The starting design is a nanobody modelled against nuclear transport factor 2 from Branchiostoma, lying across a helical face of the target and an adjoining strand.

Target sequence: MNPQFDQVGRQFVEFYYKVFDENRSGLAPLYRQPSMMTFEGVQLIGAEAIMQKLIALPFQKVQHVVTTVDCQPMLDGGVLVMVVGQLKTDDDPPHGFSQTFVLKNDGSNWFIFSDLFRLVVHSV

Starting binder: QVQLQESGGGLVQPGGSLRLSCAASGTTSSDIFMGWYRQAPGKERELVASIINDIMTFYAESVEGRFTISRDNVKNTLYLQMNSLKPEDTAMYYCRDFVSKSWGQGTQVTVSS

Residues are numbered sequentially along each chain, not by an antibody scheme. The binder's CDR2 loop sets Ile52, Met56 and Phe58 against a largely hydrophobic patch that includes target Phe12, Phe15 and Trp110, while binder Thr57 pairs its backbone with that of the tryptophan. CDR1 and CDR3 meet the neighbouring helical surface, and the framework reaches target Pro29 and Arg32. All structures and binding effects described here, however plausible, are computed rather than measured.

Each design carries one mutation of the template, meaning the best binder so far.

## Design 1: Phe58 to Tyr

If the binder's Phe58 mutates to Tyr, the complex is predicted to be far less stable. The original ring nestles among target Phe12, Leu30, Trp110 and Phe111, whereas the variant cannot be placed reliably. This nonpolar pocket probably offers little compensation for burying a hydroxyl group.

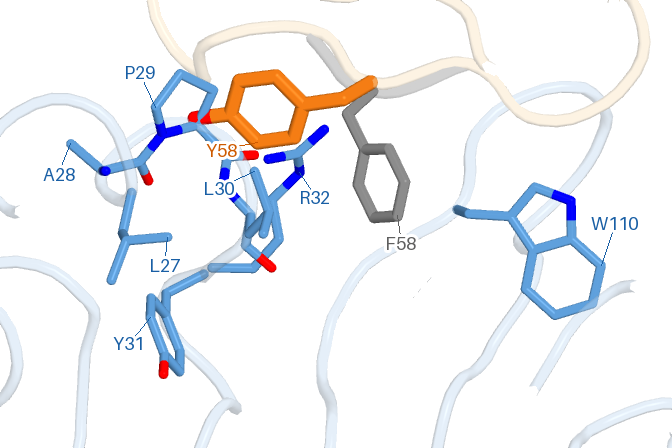
Phe58 to Tyr overlaid on the template's pose, with the old side chain gray, the new one orange and target residues, including Leu30 and Trp110, blue. Here and below, any dashes link polar atoms that lie close in one sampled model; the discussion ignores those that don't recur across predictions.

## Design 2: Asp31 to Lys

The Asp31 to Lys variant shows much poorer predicted binding. In CDR1, Asp31 lies near target Glu14, so reversing its charge might relieve a repulsion. Yet no convincing binding arrangement emerges, a result the contacts do not explain.

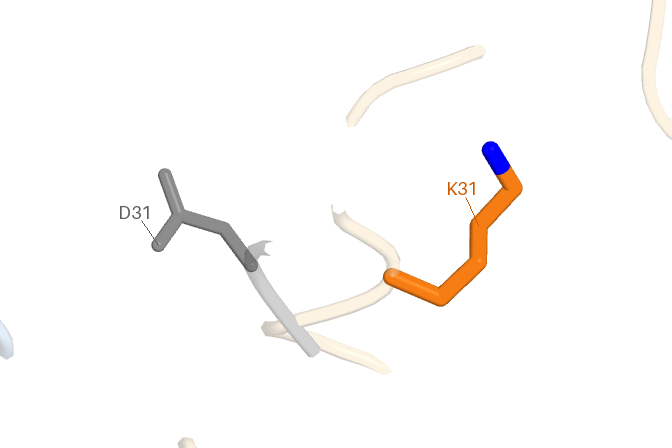
Asp31 to Lys overlaid on the template's pose, with no target residue near enough to draw.

## Design 3: Phe58 to Met

The computed consequence of Phe58 to Met is greatly weakened binding, and the binder's position becomes uncertain. Methionine is hydrophobic, but its flexible chain presumably cannot replace a flat ring against target Phe12 and Trp110.

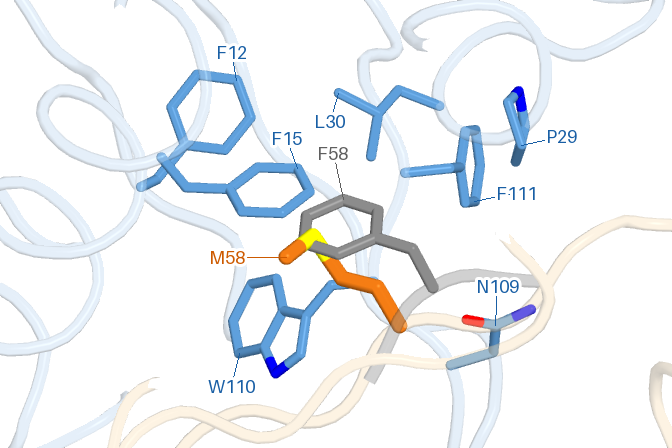
Phe58 to Met among target Phe12, Leu30, Trp110 and Phe111.

## Design 4: Phe58 to Leu

With Phe58 mutated to Leu, the complex is expected to be far less stable. No dependable pose is found. Leucine is shorter and lacks an aromatic face, which suggests that the pocket selects for shape as well as hydrophobicity.

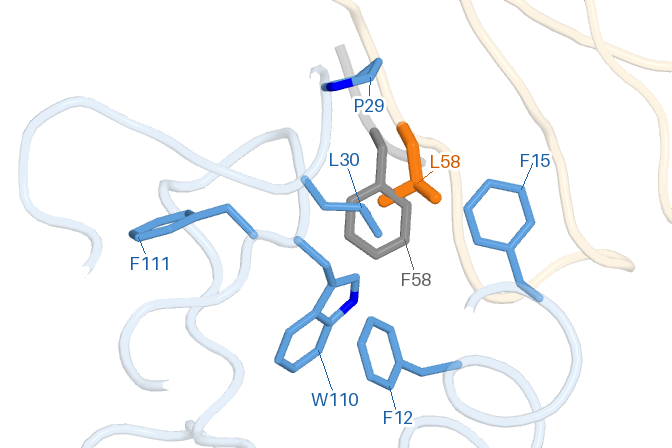
Phe58 to Leu beside target Phe12, Phe15, Leu30 and Trp110.

## Design 5: Ser50 to Arg

The Ser50 to Arg variant binds much more poorly in the model. The small CDR2 serine rests against target Phe15, where a long, charged side chain may not fit. The variant's own contacts are too uncertain to confirm this.

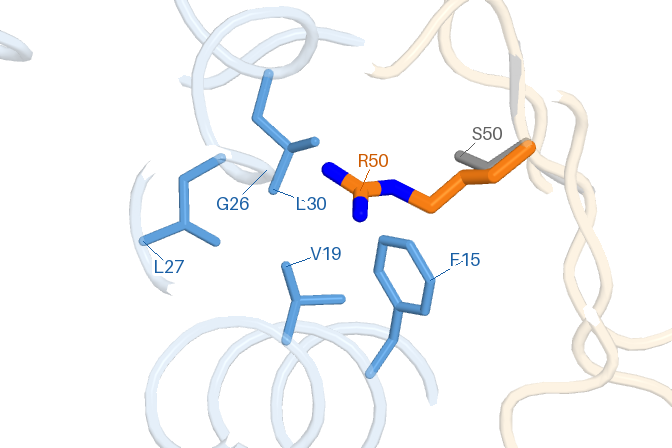
Ser50 to Arg overlaid on the template's pose, near target Phe15, Val19 and Leu30.

## Design 6: Ile52 to Pro

Mutating Ile52 to Pro weakens predicted binding and leaves the pose unresolved. Isoleucine lies against target Gln11 and Phe15. Proline offers less reach and constrains the backbone, so it may both reduce this packing and distort CDR2.

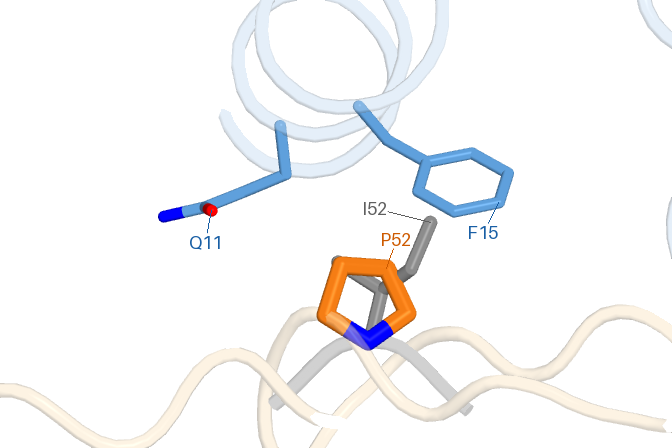
Ile52 to Pro with target Gln11 and Phe15.

## Design 7: Met56 to Leu

Assuming the binder acquires Met56 to Leu, the modelled complex is less stable. Methionine fits between target Val8, Gln11, Phe12 and Trp110. The variant finds no clear seat, perhaps because a branched side chain cannot follow the same path.

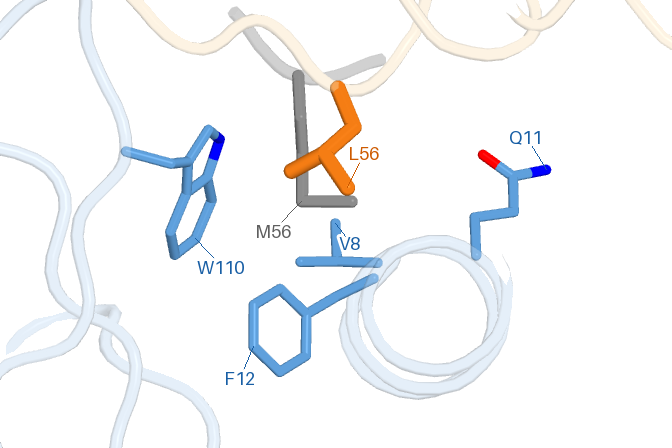
Met56 to Leu among target Val8, Gln11, Phe12 and Trp110.

## Design 8: Phe33 to Ala

The Phe33 to Ala variant shows poorer computed binding, with no trustworthy pose. This CDR1 ring covers target Gln11, Glu14 and Lys18, polar residues whose methylene groups still offer a packing surface. A methyl group is probably too short to reach them.

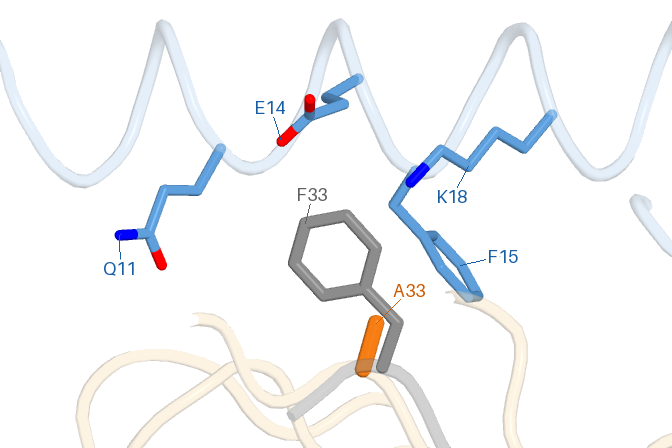
Phe33 to Ala facing target Gln11, Glu14, Phe15 and Lys18.

## Design 9: Ile55 to Leu

The predicted effect of Ile55 to Leu is strengthened binding. In CDR2, isoleucine touches target Gln7 and Val8. Leucine touches Gln7 and Gln11 instead, and its backbone forms a hydrogen bond with target Trp110. Moving the branch point outward may let the loop settle more comfortably. This design replaces the starting binder as the template.

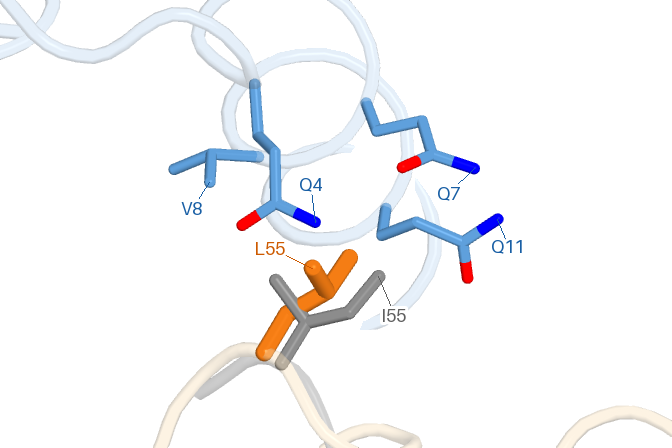
Ile55 to Leu near target Gln4, Gln7, Val8 and Gln11.

## Design 10: Tyr59 to Arg

If Tyr59 mutates to Arg, the complex is predicted to be more stable. Either side chain at this CDR2 position lies against target Asn109, and the backbone hydrogen bond of binder Leu55 disappears, so the contacts do not account for the gain. A positive charge might ease the repulsion between binder Glu64 and target Asp106, although the arginine forms no salt bridge. The template now carries Leu55 and Arg59.

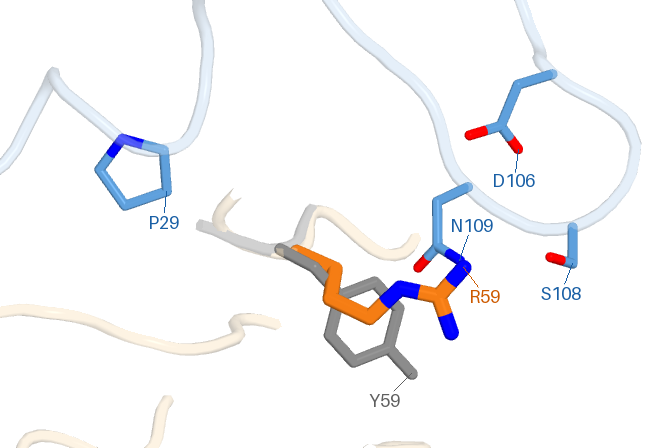
Tyr59 to Arg near target Asp106, Ser108 and Asn109.

## Design 11: Arg59 to Lys

The Arg59 to Lys variant shows essentially unchanged predicted binding. Lysine keeps the contact with target Asn109, while binder Ile52 loses its contact with target Gln11. Either long, positive side chain appears to serve, and the template retains arginine.

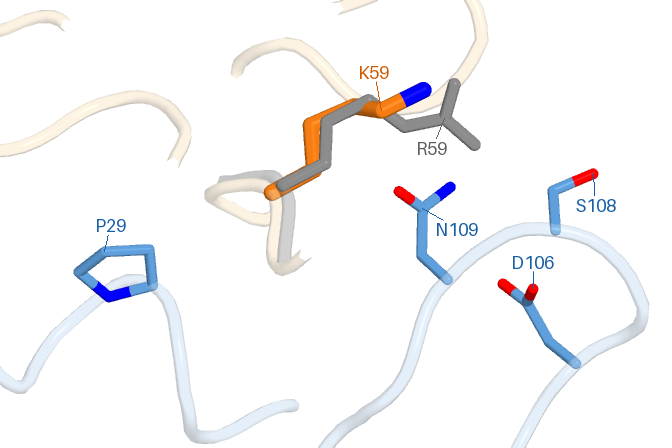
Arg59 to Lys near target Asp106, Ser108 and Asn109.

## Design 12: Phe33 to Val

The modelled consequence of Phe33 to Val is greatly weakened binding. In the current template the ring spans target Glu14, Phe15 and Lys18, but valine reaches only Phe15. Binder Asp31 no longer sits close to target Glu14, yet any relief from that repulsion seems outweighed by the lost packing.

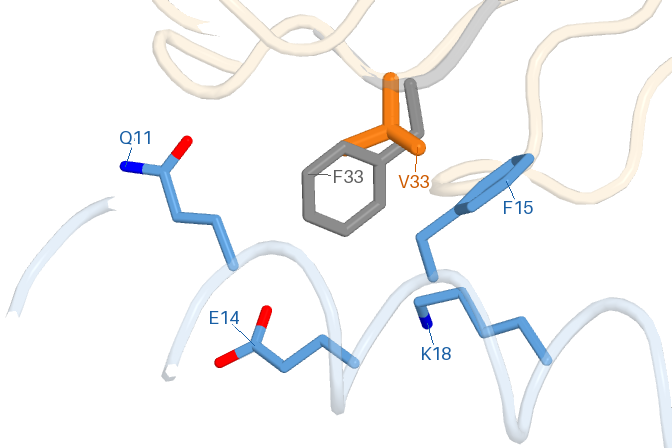
Phe33 to Val facing target Glu14, Phe15 and Lys18.

## Design 13: Ile52 to Met

With Ile52 mutated to Met, the complex is expected to be far less stable. Packing against target Gln11 and Phe15 gives way to an ill-defined interface. Together with the proline result, this suggests a preference for isoleucine's particular branched shape.

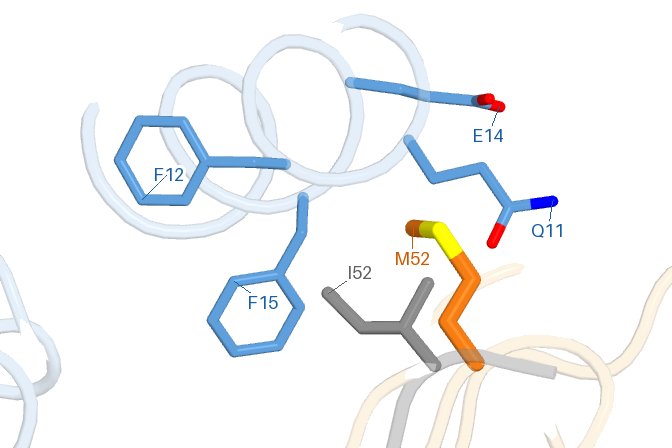
Ile52 to Met beside target Gln11, Phe12, Glu14 and Phe15.

## Design 14: Phe33 to Met

The Phe33 to Met variant shows better predicted binding. Methionine touches target Glu14, Phe15 and Lys18 just as the ring does, so its partners alone do not explain the improvement. It has the reach that alanine and valine lack, and may mould to the helix better than a rigid ring. Met33 joins Leu55 and Arg59 in the template.

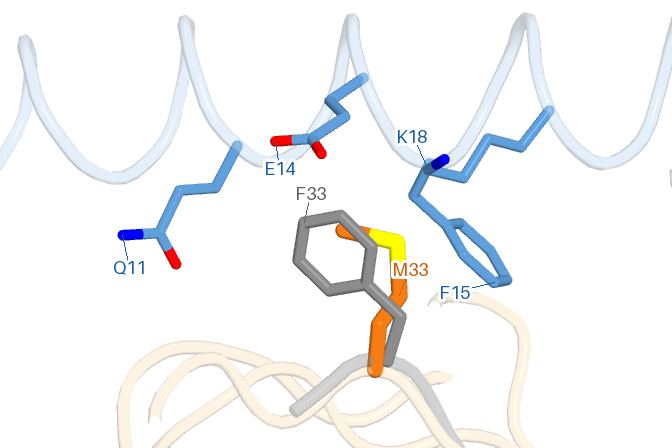
Phe33 to Met facing target Glu14, Phe15 and Lys18.

## Design 15: Asp31 to Lys

On this template, Asp31 to Lys leaves computed binding about the same. Aspartate now has no persistent partner, whereas lysine touches target Glu14 and forms a salt bridge with it. The cost of shedding water may cancel the attraction, and the template keeps Asp31. The contrast with Design 2 shows how much a mutation's predicted effect can depend on the rest of the binder.

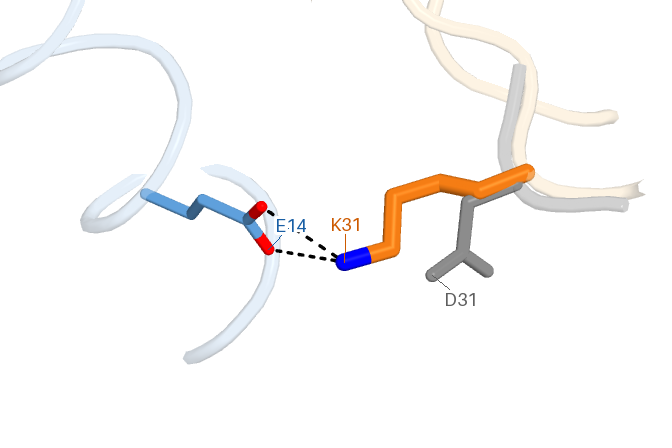
Asp31 to Lys with target Glu14.

## Design 16: Phe98 to Ile

Assuming the binder acquires Phe98 to Ile, the modelled complex is less stable. The CDR3 ring rests on target Phe15 and Val19. Isoleucine keeps Phe15 but trades Val19 for target Lys18, probably covering the hydrophobic surface less well.

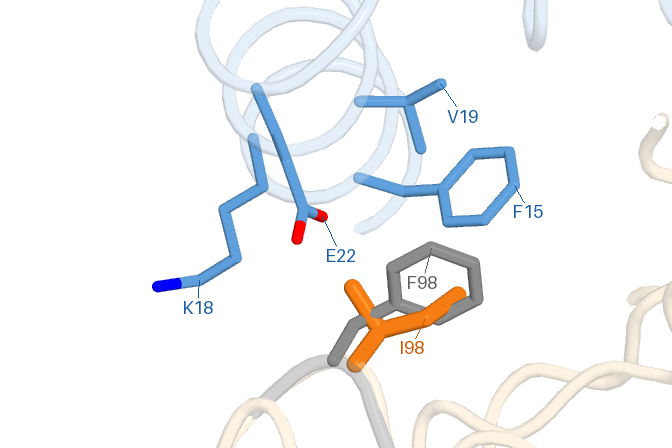
Phe98 to Ile near target Phe15, Lys18 and Val19.

## Design 17: Phe98 to Arg

The Phe98 to Arg variant shows far poorer predicted binding and has no reliable placement. A charged group is presumably a poor substitute for a ring against nonpolar target Phe15 and Val19.

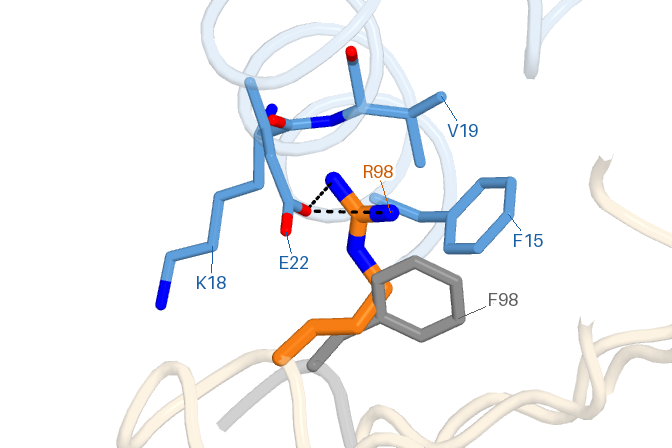
Phe98 to Arg near target Phe15, Lys18, Val19 and Glu22.

## Design 18: Arg96 to Lys

The expected result of Arg96 to Lys is roughly preserved binding. Both side chains form a salt bridge from CDR3 to target Glu22, suggesting that the charge matters more than the group carrying it. Arg96 stays in the template.

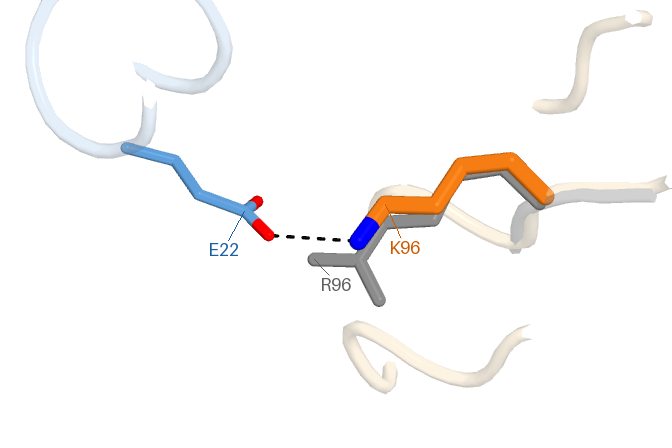
Arg96 to Lys with target Glu22.

## Design 19: Phe58 to His

If Phe58 mutates to His, the complex is predicted to be far less stable. Histidine still meets target Phe15, Leu30 and Trp110 but loses Phe12 and Phe111. Binder Leu55 also parts from target Gln11, and binder Glu61 loses its packing against target Arg32 and its hydrogen bond to the target's Gln33 backbone. The smaller, more polar ring seems to underfill the pocket and loosen the surrounding interface.

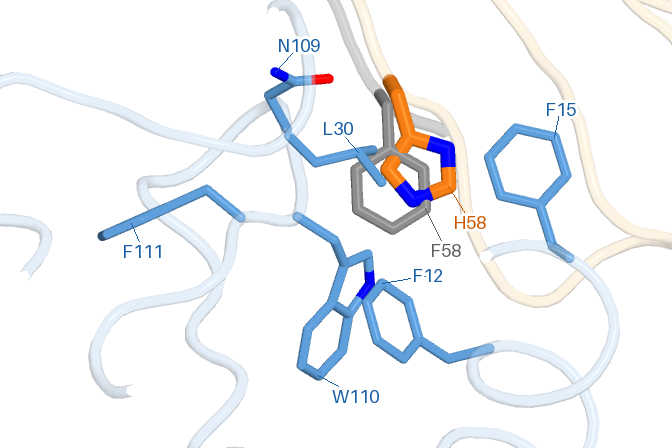
Phe58 to His among target Phe12, Phe15, Leu30, Trp110 and Phe111.

## The resulting binder

Design 14 is the best overall, combining Ile55 to Leu, Tyr59 to Arg and Phe33 to Met. Its predicted binding is far better than that of the starting design, and its interface is modelled with confidence.

Final binder: QVQLQESGGGLVQPGGSLRLSCAASGTTSSDIMMGWYRQAPGKERELVASIINDLMTFRAESVEGRFTISRDNVKNTLYLQMNSLKPEDTAMYYCRDFVSKSWGQGTQVTVSS

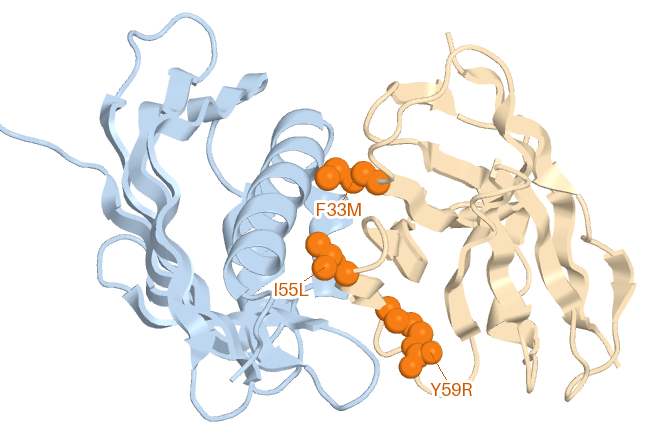
The whole final complex, with the target pale blue, the binder pale orange and its Met33, Leu55 and Arg59 side chains as orange spheres.

## What the target wants

The predictions favor a closely fitted hydrophobic core built on CDR2. Binder Phe58 fills the pocket formed by target Phe12, Phe15, Leu30, Trp110 and Phe111, with the binder's unbranched Met56 alongside and its Thr57 backbone paired with the target strand. Around target Phe15, they favor the binder's small Ser50, branched Ile52 and aromatic Phe98.

Around that core, the preferred binder residues are a long, flexible methionine at 33, leucine at 55, and arginine or lysine at 59 and 96, the latter facing target Glu22. An added salt bridge from position 31 brings no evident gain.

The predictions argue against introducing polarity or charge into the core, shortening the side chain at 33, or treating hydrophobic residues as interchangeable at 52, 56, 58 and 98.